An exposed β-strand poses a double chemical problem: its backbone offers hydrogen bonds that demand precise alignment, while the side chains around it mix greasy surface with charge. The target here, a bacterial DUF7718 domain-containing protein, presented such a site. All structures and changes in binding described here were computed, not measured.

Target sequence: MAEKEYLIRLGGRARKRHYHKTDKGQMVTFMVQMEVEVEEGVWKPVIRYDCAHNFAHRDRYNLKGDRDKEEIPLSYTDSLDLADKDINGNWDIYQERFLRGDFP

Starting binder: QPRYRLLAPYRDFYIYYDRRDGRVYFVPRTAPDVEEEIRRNILPVEYRNLNGDDDDFDAFDLRALAQFYEEYESRRARLRRRRRLLLLQ

This is the structural model for those sequences.
Amino acid sequence: MAEKEYLIRLGGRARKRHYHKTDKGQMVTFMVQMEVEVEEGVWKPVIRYDCAHNFAHRDRYNLKGDRDKEEIPLSYTDSLDLADKDINGNWDIYQERFLRGDFP
Amino acid sequence: QPRYRLLAPYRDFYIYYDRRDGRVYFVPRTAPDVEEEIRRNILPVEYRNLNGDDDDFDAFDLRALAQFYEEYESRRARLRRRRRLLLLQ
């Protein structure tokens, strides 16, 4: 069983956290999260994709920490792909919305 | 065990893992000296093997690293375009 985490700077004060756990070549758990540094050393979640409760889902956070949840009817592998494409393509817009207090 | 492990080829690069610092590097396939190119590389990916041995790299690790490279190249392309637009003003 392998468990890996990567931190990838997206630009500005935004980063992507990429986590996966595998067992015998199969993905058991994943999480991909966009984070924004609101103060030096203080990172807040903006968008999180994970597979808690046996379903892939997306959580969107505002600056206050309120959460808007959406289920994703895809396999974990396809949900991981979606998460990476979404965050890689939109992080700058999501950061702008988040910092003004909106949901991304 | 050797310090630098070749993980995979990717586009015009080889992806290397440095066992001593826990970082991953993208080294041009044409680089004449891999160790010197790694020493010059300013874009390491922070990587943590939380539960497993460092020989346990799989297709999902390579997938994650490829996504990092895609975002890095996309960011560079956006910066080059923005810089070109500013020079035209």

In the starting model, the binder's fourth strand and the following loop paired with the backbone of target Glu3, Glu5 and Leu7. Its second helix lay across target Tyr6, Ile8, His18 and His20 and reached the helix bearing Asp84 and Asn88. Each variant made two swaps in the running best, initially this binder.

Swapping leucine 43 to isoleucine and glutamate 71 to aspartate was computed to be neutral, and neither was kept. Binder loop position 43 had no steady contact either way. The shorter acid at 71 lost its packing against target Leu10 but hydrogen-bonded to Asn88, perhaps an even trade.

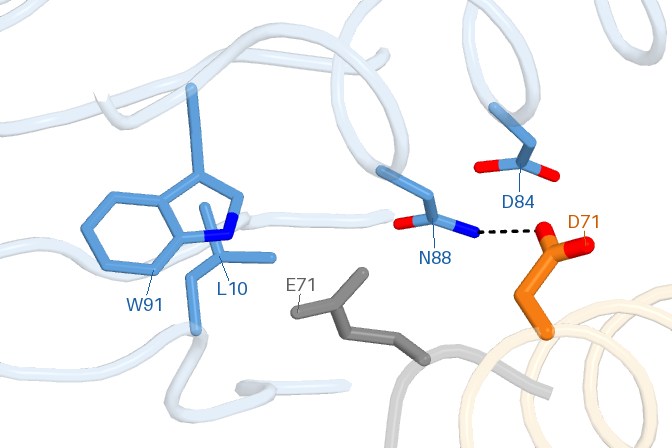
Glutamate 71 (gray) to aspartate (orange), with target Leu10, Asp84, Asn88 and Trp91 in blue. Throughout, dashed lines are the polar contacts of just the one model drawn; the description keeps to bonds found in a majority of the models.

Aspartate 61 to isoleucine with glutamate 71 to threonine was predicted to destabilize the complex. Binder Asp61 had formed a salt bridge with target Lys4 and hydrogen bonds with Tyr6 and His20, which a hydrocarbon side chain cannot do. The variant could not be placed reliably, so that explanation remained an inference.

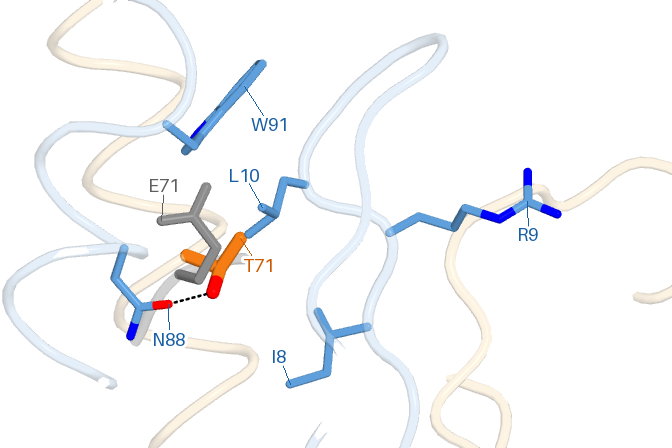
Glutamate 71 to threonine, near target Leu10 and Asn88.

Tyrosine 47 to glutamine and asparagine 51 to aspartate left predicted stability about unchanged. On the binder, Tyr47 had rested against target Lys4 and Tyr6, while Asn51 only grazed the target's N-terminus. The new pose was uncertain, and the starting design stayed.

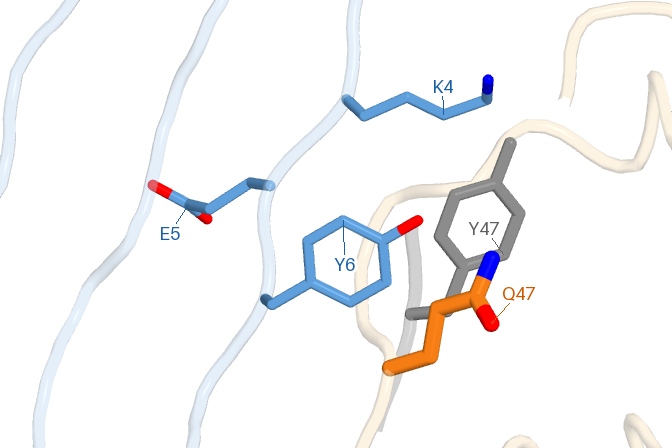
Tyrosine 47 to glutamine, beside target Lys4, Glu5 and Tyr6.

Changing phenylalanine 60 to tyrosine and arginine 75 to methionine made no appreciable computed difference. Either ring at binder position 60 covered target His20, Thr22 and Met27, and position 75 stayed peripheral. Neither swap was retained.

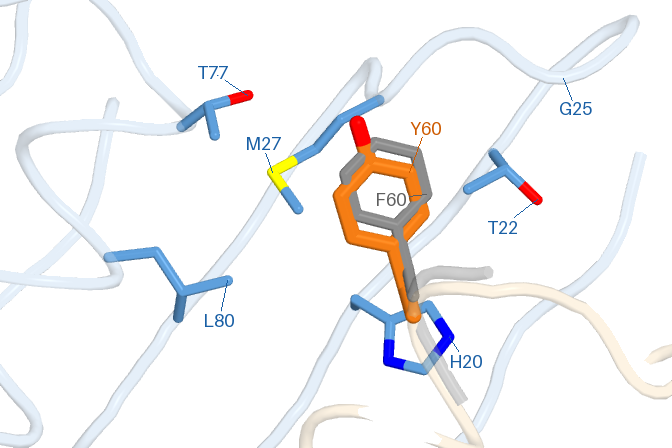
Phenylalanine 60 to tyrosine, with target His20, Thr22 and Met27.

The variant with phenylalanine 57 to glutamate and glutamate 71 to phenylalanine was computed to be unfavorable. Binder Phe57 had only brushed target Lys4 and Tyr6, whereas Glu71 had lain against target Leu10 and Asn88. Without a dependable pose, the cause stayed unresolved.

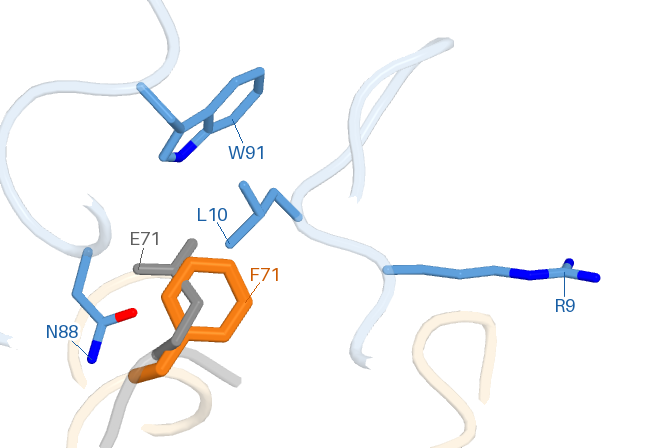
Glutamate 71 to phenylalanine, near target Leu10, Asn88 and Trp91.

Phenylalanine 60 to leucine plus phenylalanine 68 to glutamate was predicted to be destabilizing. Both swaps removed rings from the binder's helix, one covering target His20, Thr22 and Met27, the other Ile8. No trustworthy pose emerged to show which loss mattered.

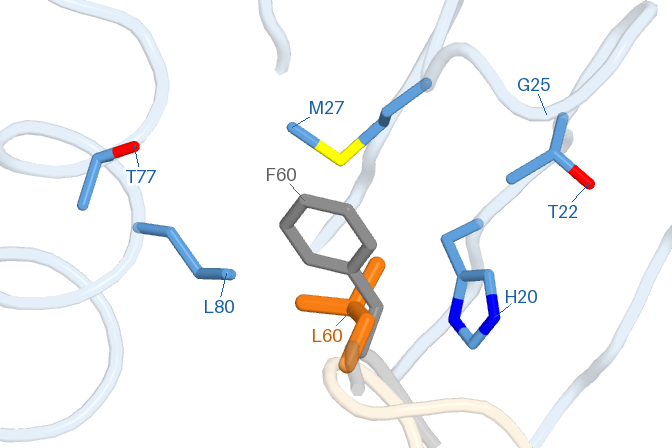
Phenylalanine 60 to leucine, with target His20, Thr22 and Met27.

Isoleucine 42 to leucine with alanine 64 to leucine was predicted to stabilize the complex greatly, and became the running best. Binder position 42 made no steady contact. Ala64 had touched target Tyr6 and His18; Leu64 kept His18, while binder Phe68 gained both and binder Gln67 hydrogen-bonded to target Asp84. The larger side chain plausibly improved packing between helix and sheet, despite polar contacts lost elsewhere, although neither swap was tested alone.

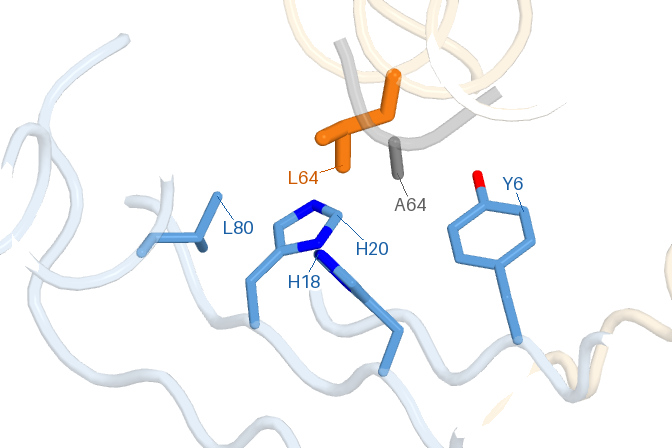
Alanine 64 to leucine, among target Tyr6, His18, His20 and Leu80.

Leucine 43 to phenylalanine and arginine 83 to glycine were computed to be favorable together, and both were carried forward. Unlike the leucine, binder Phe43 reached target Ile8, while binder position 83 remained out of contact. Covering that greasy side chain with a ring was a likely, though unisolated, source of the gain.

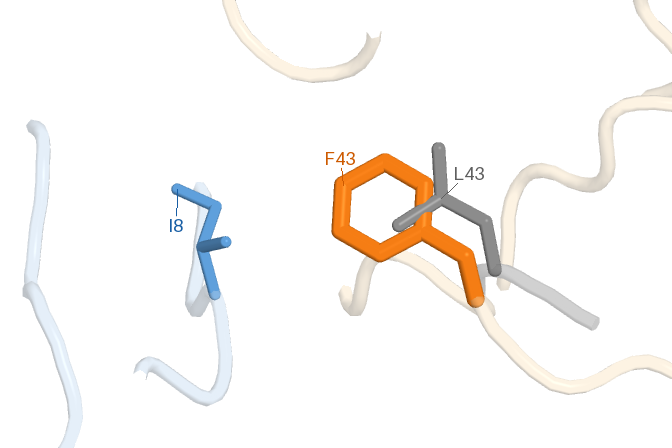
Leucine 43 to phenylalanine, beside target Ile8.

For valine 45 to phenylalanine with phenylalanine 68 to tryptophan, the prediction was strong destabilization. Binder Trp68 kept the old ring's contacts and hydrogen-bonded to target Asp84, and binder Phe45 extended from target Tyr6 to Ile8. However, binder Phe43 lost Ile8, suggesting that the enlarged residues crowded a neighbor off the same patch.

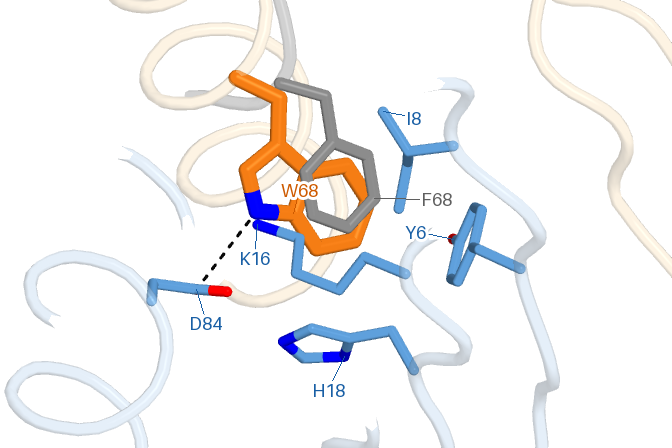
Phenylalanine 68 to tryptophan, with target Tyr6, Ile8, His18 and Asp84.

Swapping valine 45 to leucine and leucine 64 to threonine was computed to be highly unfavorable. Binder Thr64 hydrogen-bonded to target Tyr6, but position 45 lost its hold on that ring. The pose shifted, and binder Glu46 exchanged its backbone partner, target Leu7, for Arg9. Disturbed strand pairing may have outweighed the new bonds.

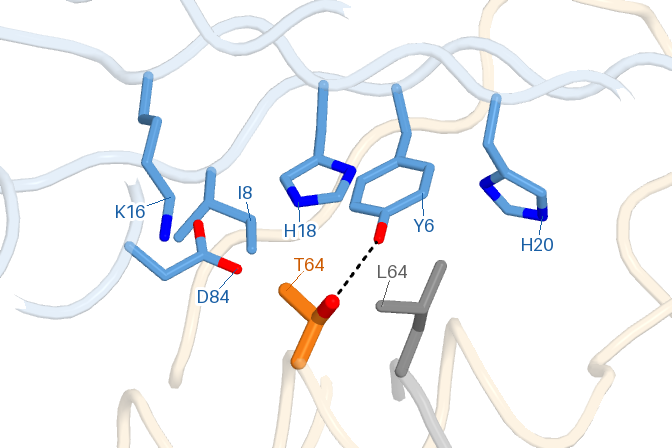
Leucine 64 to threonine, near target Tyr6 and His18.

Asparagine 51 to methionine with glutamate 71 to lysine was predicted to destabilize the complex sharply. In the running best, Asn51 hydrogen-bonded to the backbone of target Met1, and Glu71 formed a salt bridge with target Lys16. Both links disappeared, as did hydrogen bonds from binder Arg75. Placing a positive charge near Lys16 may have added to the cost.

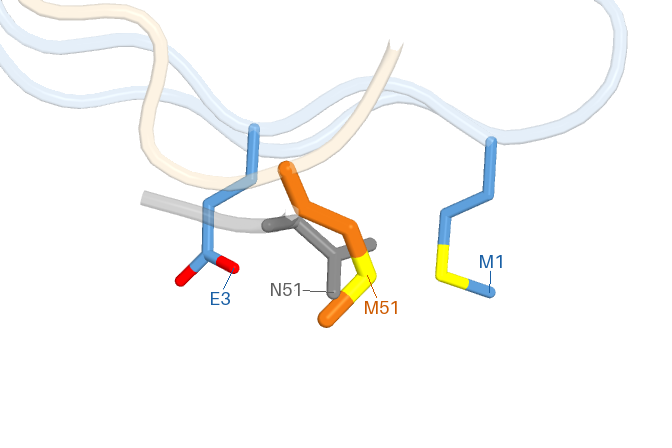
Asparagine 51 to methionine, beside target Met1 and Glu3.

Changing aspartate 61 to arginine and glutamate 71 to arginine was computed to be very unfavorable. These binder acids had paired with target Lys4 and Lys16, respectively. Charge repulsion was a reasonable reading, though the modelled pose was too uncertain to confirm it.

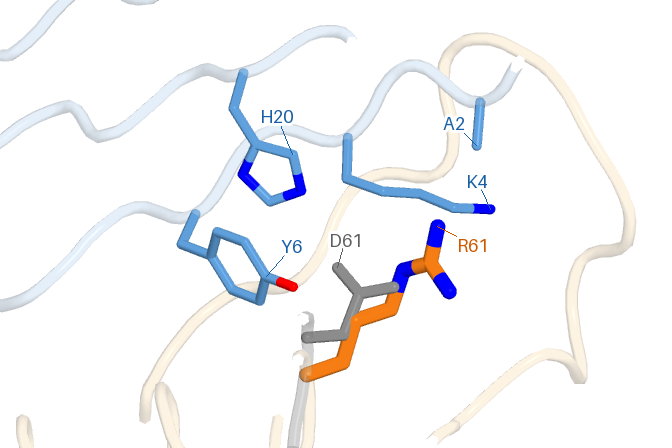
Aspartate 61 to arginine, with target Lys4, Tyr6 and His20.

The binder swaps leucine 7 to valine and proline 44 to serine were predicted to stabilize the complex, giving a new running best. Val7 had no steady contact, and Ser44 merely skimmed the target's Leu7. Nearby, binder Val45 gained target Ile8, and binder Tyr47 and Asn49 added contacts with target Lys4, while some loop contacts lapsed. Removing proline's backbone constraint may have let the strand settle.

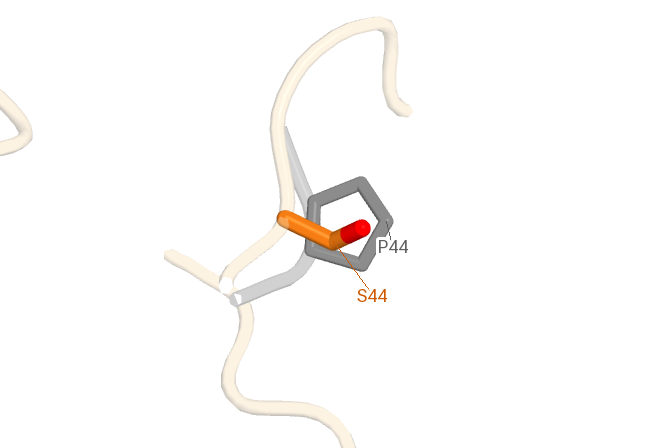
Proline 44 to serine, with no target residue close enough to draw.

Phenylalanine 68 to aspartate with arginine 75 to lysine was computed to be neutral and was not adopted. Binder position 68 traded packing against target Tyr6, Ile8 and His18 for a salt bridge with Lys16 and a hydrogen bond with Asn88. Binder position 75 left target Arg9, Leu10 and Asn88 for Gly89 and Asp92. New polar contacts apparently offset the losses.

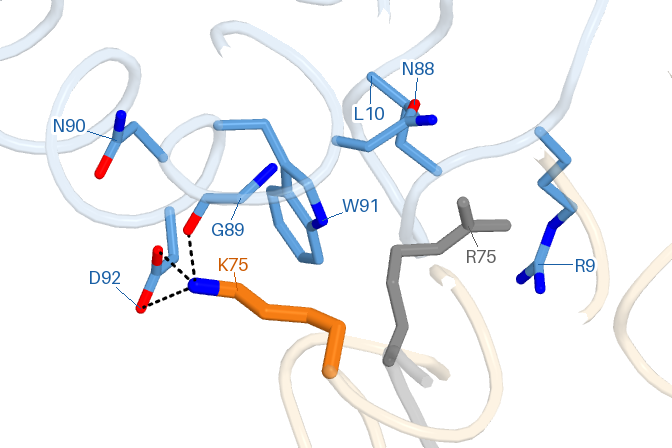
Arginine 75 to lysine, among target Arg9, Leu10, Gly89, Trp91 and Asp92.

Valine 45 to phenylalanine and leucine 50 to asparagine together gave a predicted destabilization. Binder Asn50 preserved the backbone bond to target Glu3 but lacked leucine's contact with target Tyr19. Binder Phe45 found no new partner, and Phe43 again lost target Ile8, consistent with crowding.

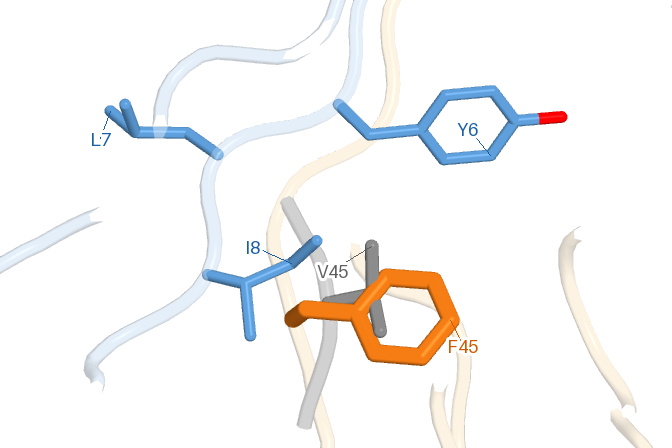
Valine 45 to phenylalanine, beside target Tyr6, Leu7 and Ile8.

With leucine 64 to phenylalanine and arginine 75 to glutamate, computed stability hardly moved, and the running best stood. Binder Phe64 added target His20, Met27 and Leu80 to its partners Tyr6 and His18, whereas binder Glu75 gave up arginine's hydrogen bonds. A gain and a loss may have cancelled.

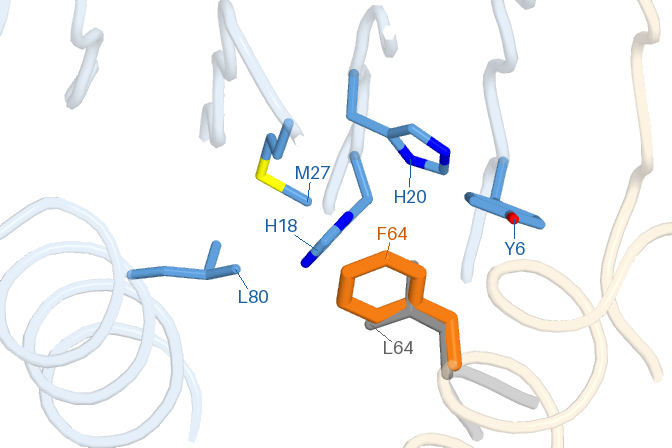
Leucine 64 to phenylalanine, among target Tyr6, His18, His20, Met27 and Leu80.

Pairing leucine 64 to phenylalanine with phenylalanine 68 to isoleucine was computed to be unfavorable. This time binder Phe64 reached only target Tyr6 and His18, and binder Ile68 kept only target Ile8. Unlike aspartate, isoleucine offered no polar bonds in exchange for the ring, which may explain the cost.

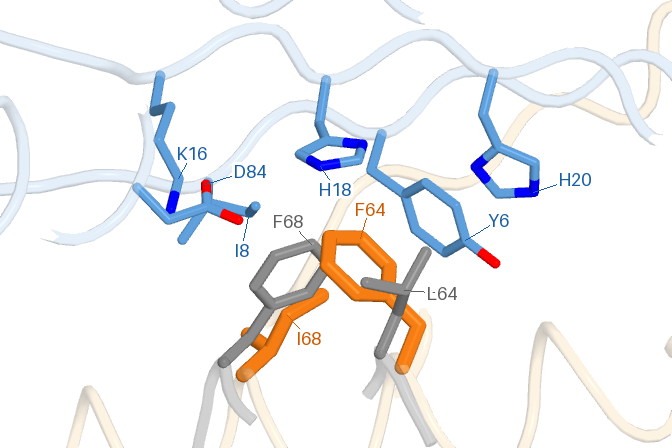
Phenylalanine 68 to isoleucine and leucine 64 to phenylalanine, with target Tyr6, Ile8, Lys16 and His18.

Phenylalanine 57 to glutamine with arginine 78 to lysine was predicted to destabilize the complex severely. Binder Arg78 had hydrogen-bonded to the backbone of target Asn88, and binder Phe57 had grazed target Lys4. Neither replacement held a steady contact, and the pose shifted. Those modest direct losses did not fully explain so large an effect.

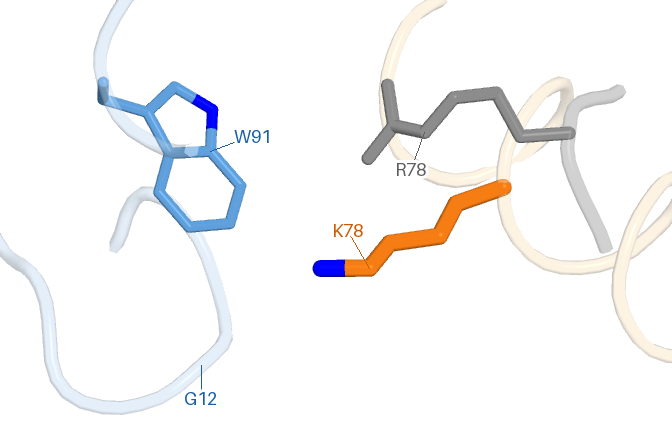
Arginine 78 to lysine, with the old binder laid onto the new pose near target Gly12 and Trp91.

The best design overall carried leucine 7 to valine, isoleucine 42 to leucine, leucine 43 to phenylalanine, proline 44 to serine, alanine 64 to leucine and arginine 83 to glycine. Its complex was modelled confidently and predicted to be far more stable than the starting one.

Final binder: QPRYRLVAPYRDFYIYYDRRDGRVYFVPRTAPDVEEEIRRNLFSVEYRNLNGDDDDFDAFDLRLLAQFYEEYESRRARLRRRGRLLLLQ

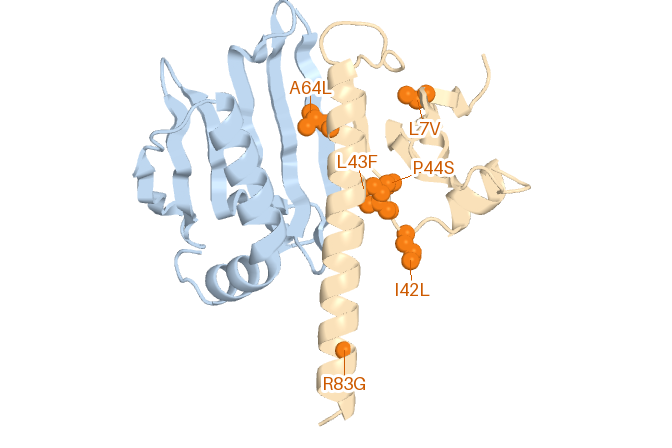
The final complex, with the target pale blue, the binder pale orange and the changed side chains as orange spheres.

Against this target, the predictions favored a binder that paired with the exposed strand through the backbone of positions 46, 48 and 50, then covered target Tyr6, Ile8 and His18 with fitted hydrophobic side chains. On the binder, that meant a ring at 43, a compact valine at 45, leucine at 64 and phenylalanine at 68. Phenylalanine at 64 and aspartate at 68 were each tolerated in one pairing, and either phenylalanine or tyrosine served at 60.

Around that core, the predictions favored acids at binder positions 61 and 71, facing target Lys4 and Lys16, and the best design used arginines at 75 and 78 to reach the target's backbone. Since swaps came in pairs, individual blame remained tentative. The changes to avoid appeared to be enlarging position 45, removing or reversing those acids, placing threonine at 64, placing tryptophan, isoleucine or glutamate at 68, and replacing Phe57 and Arg78 together.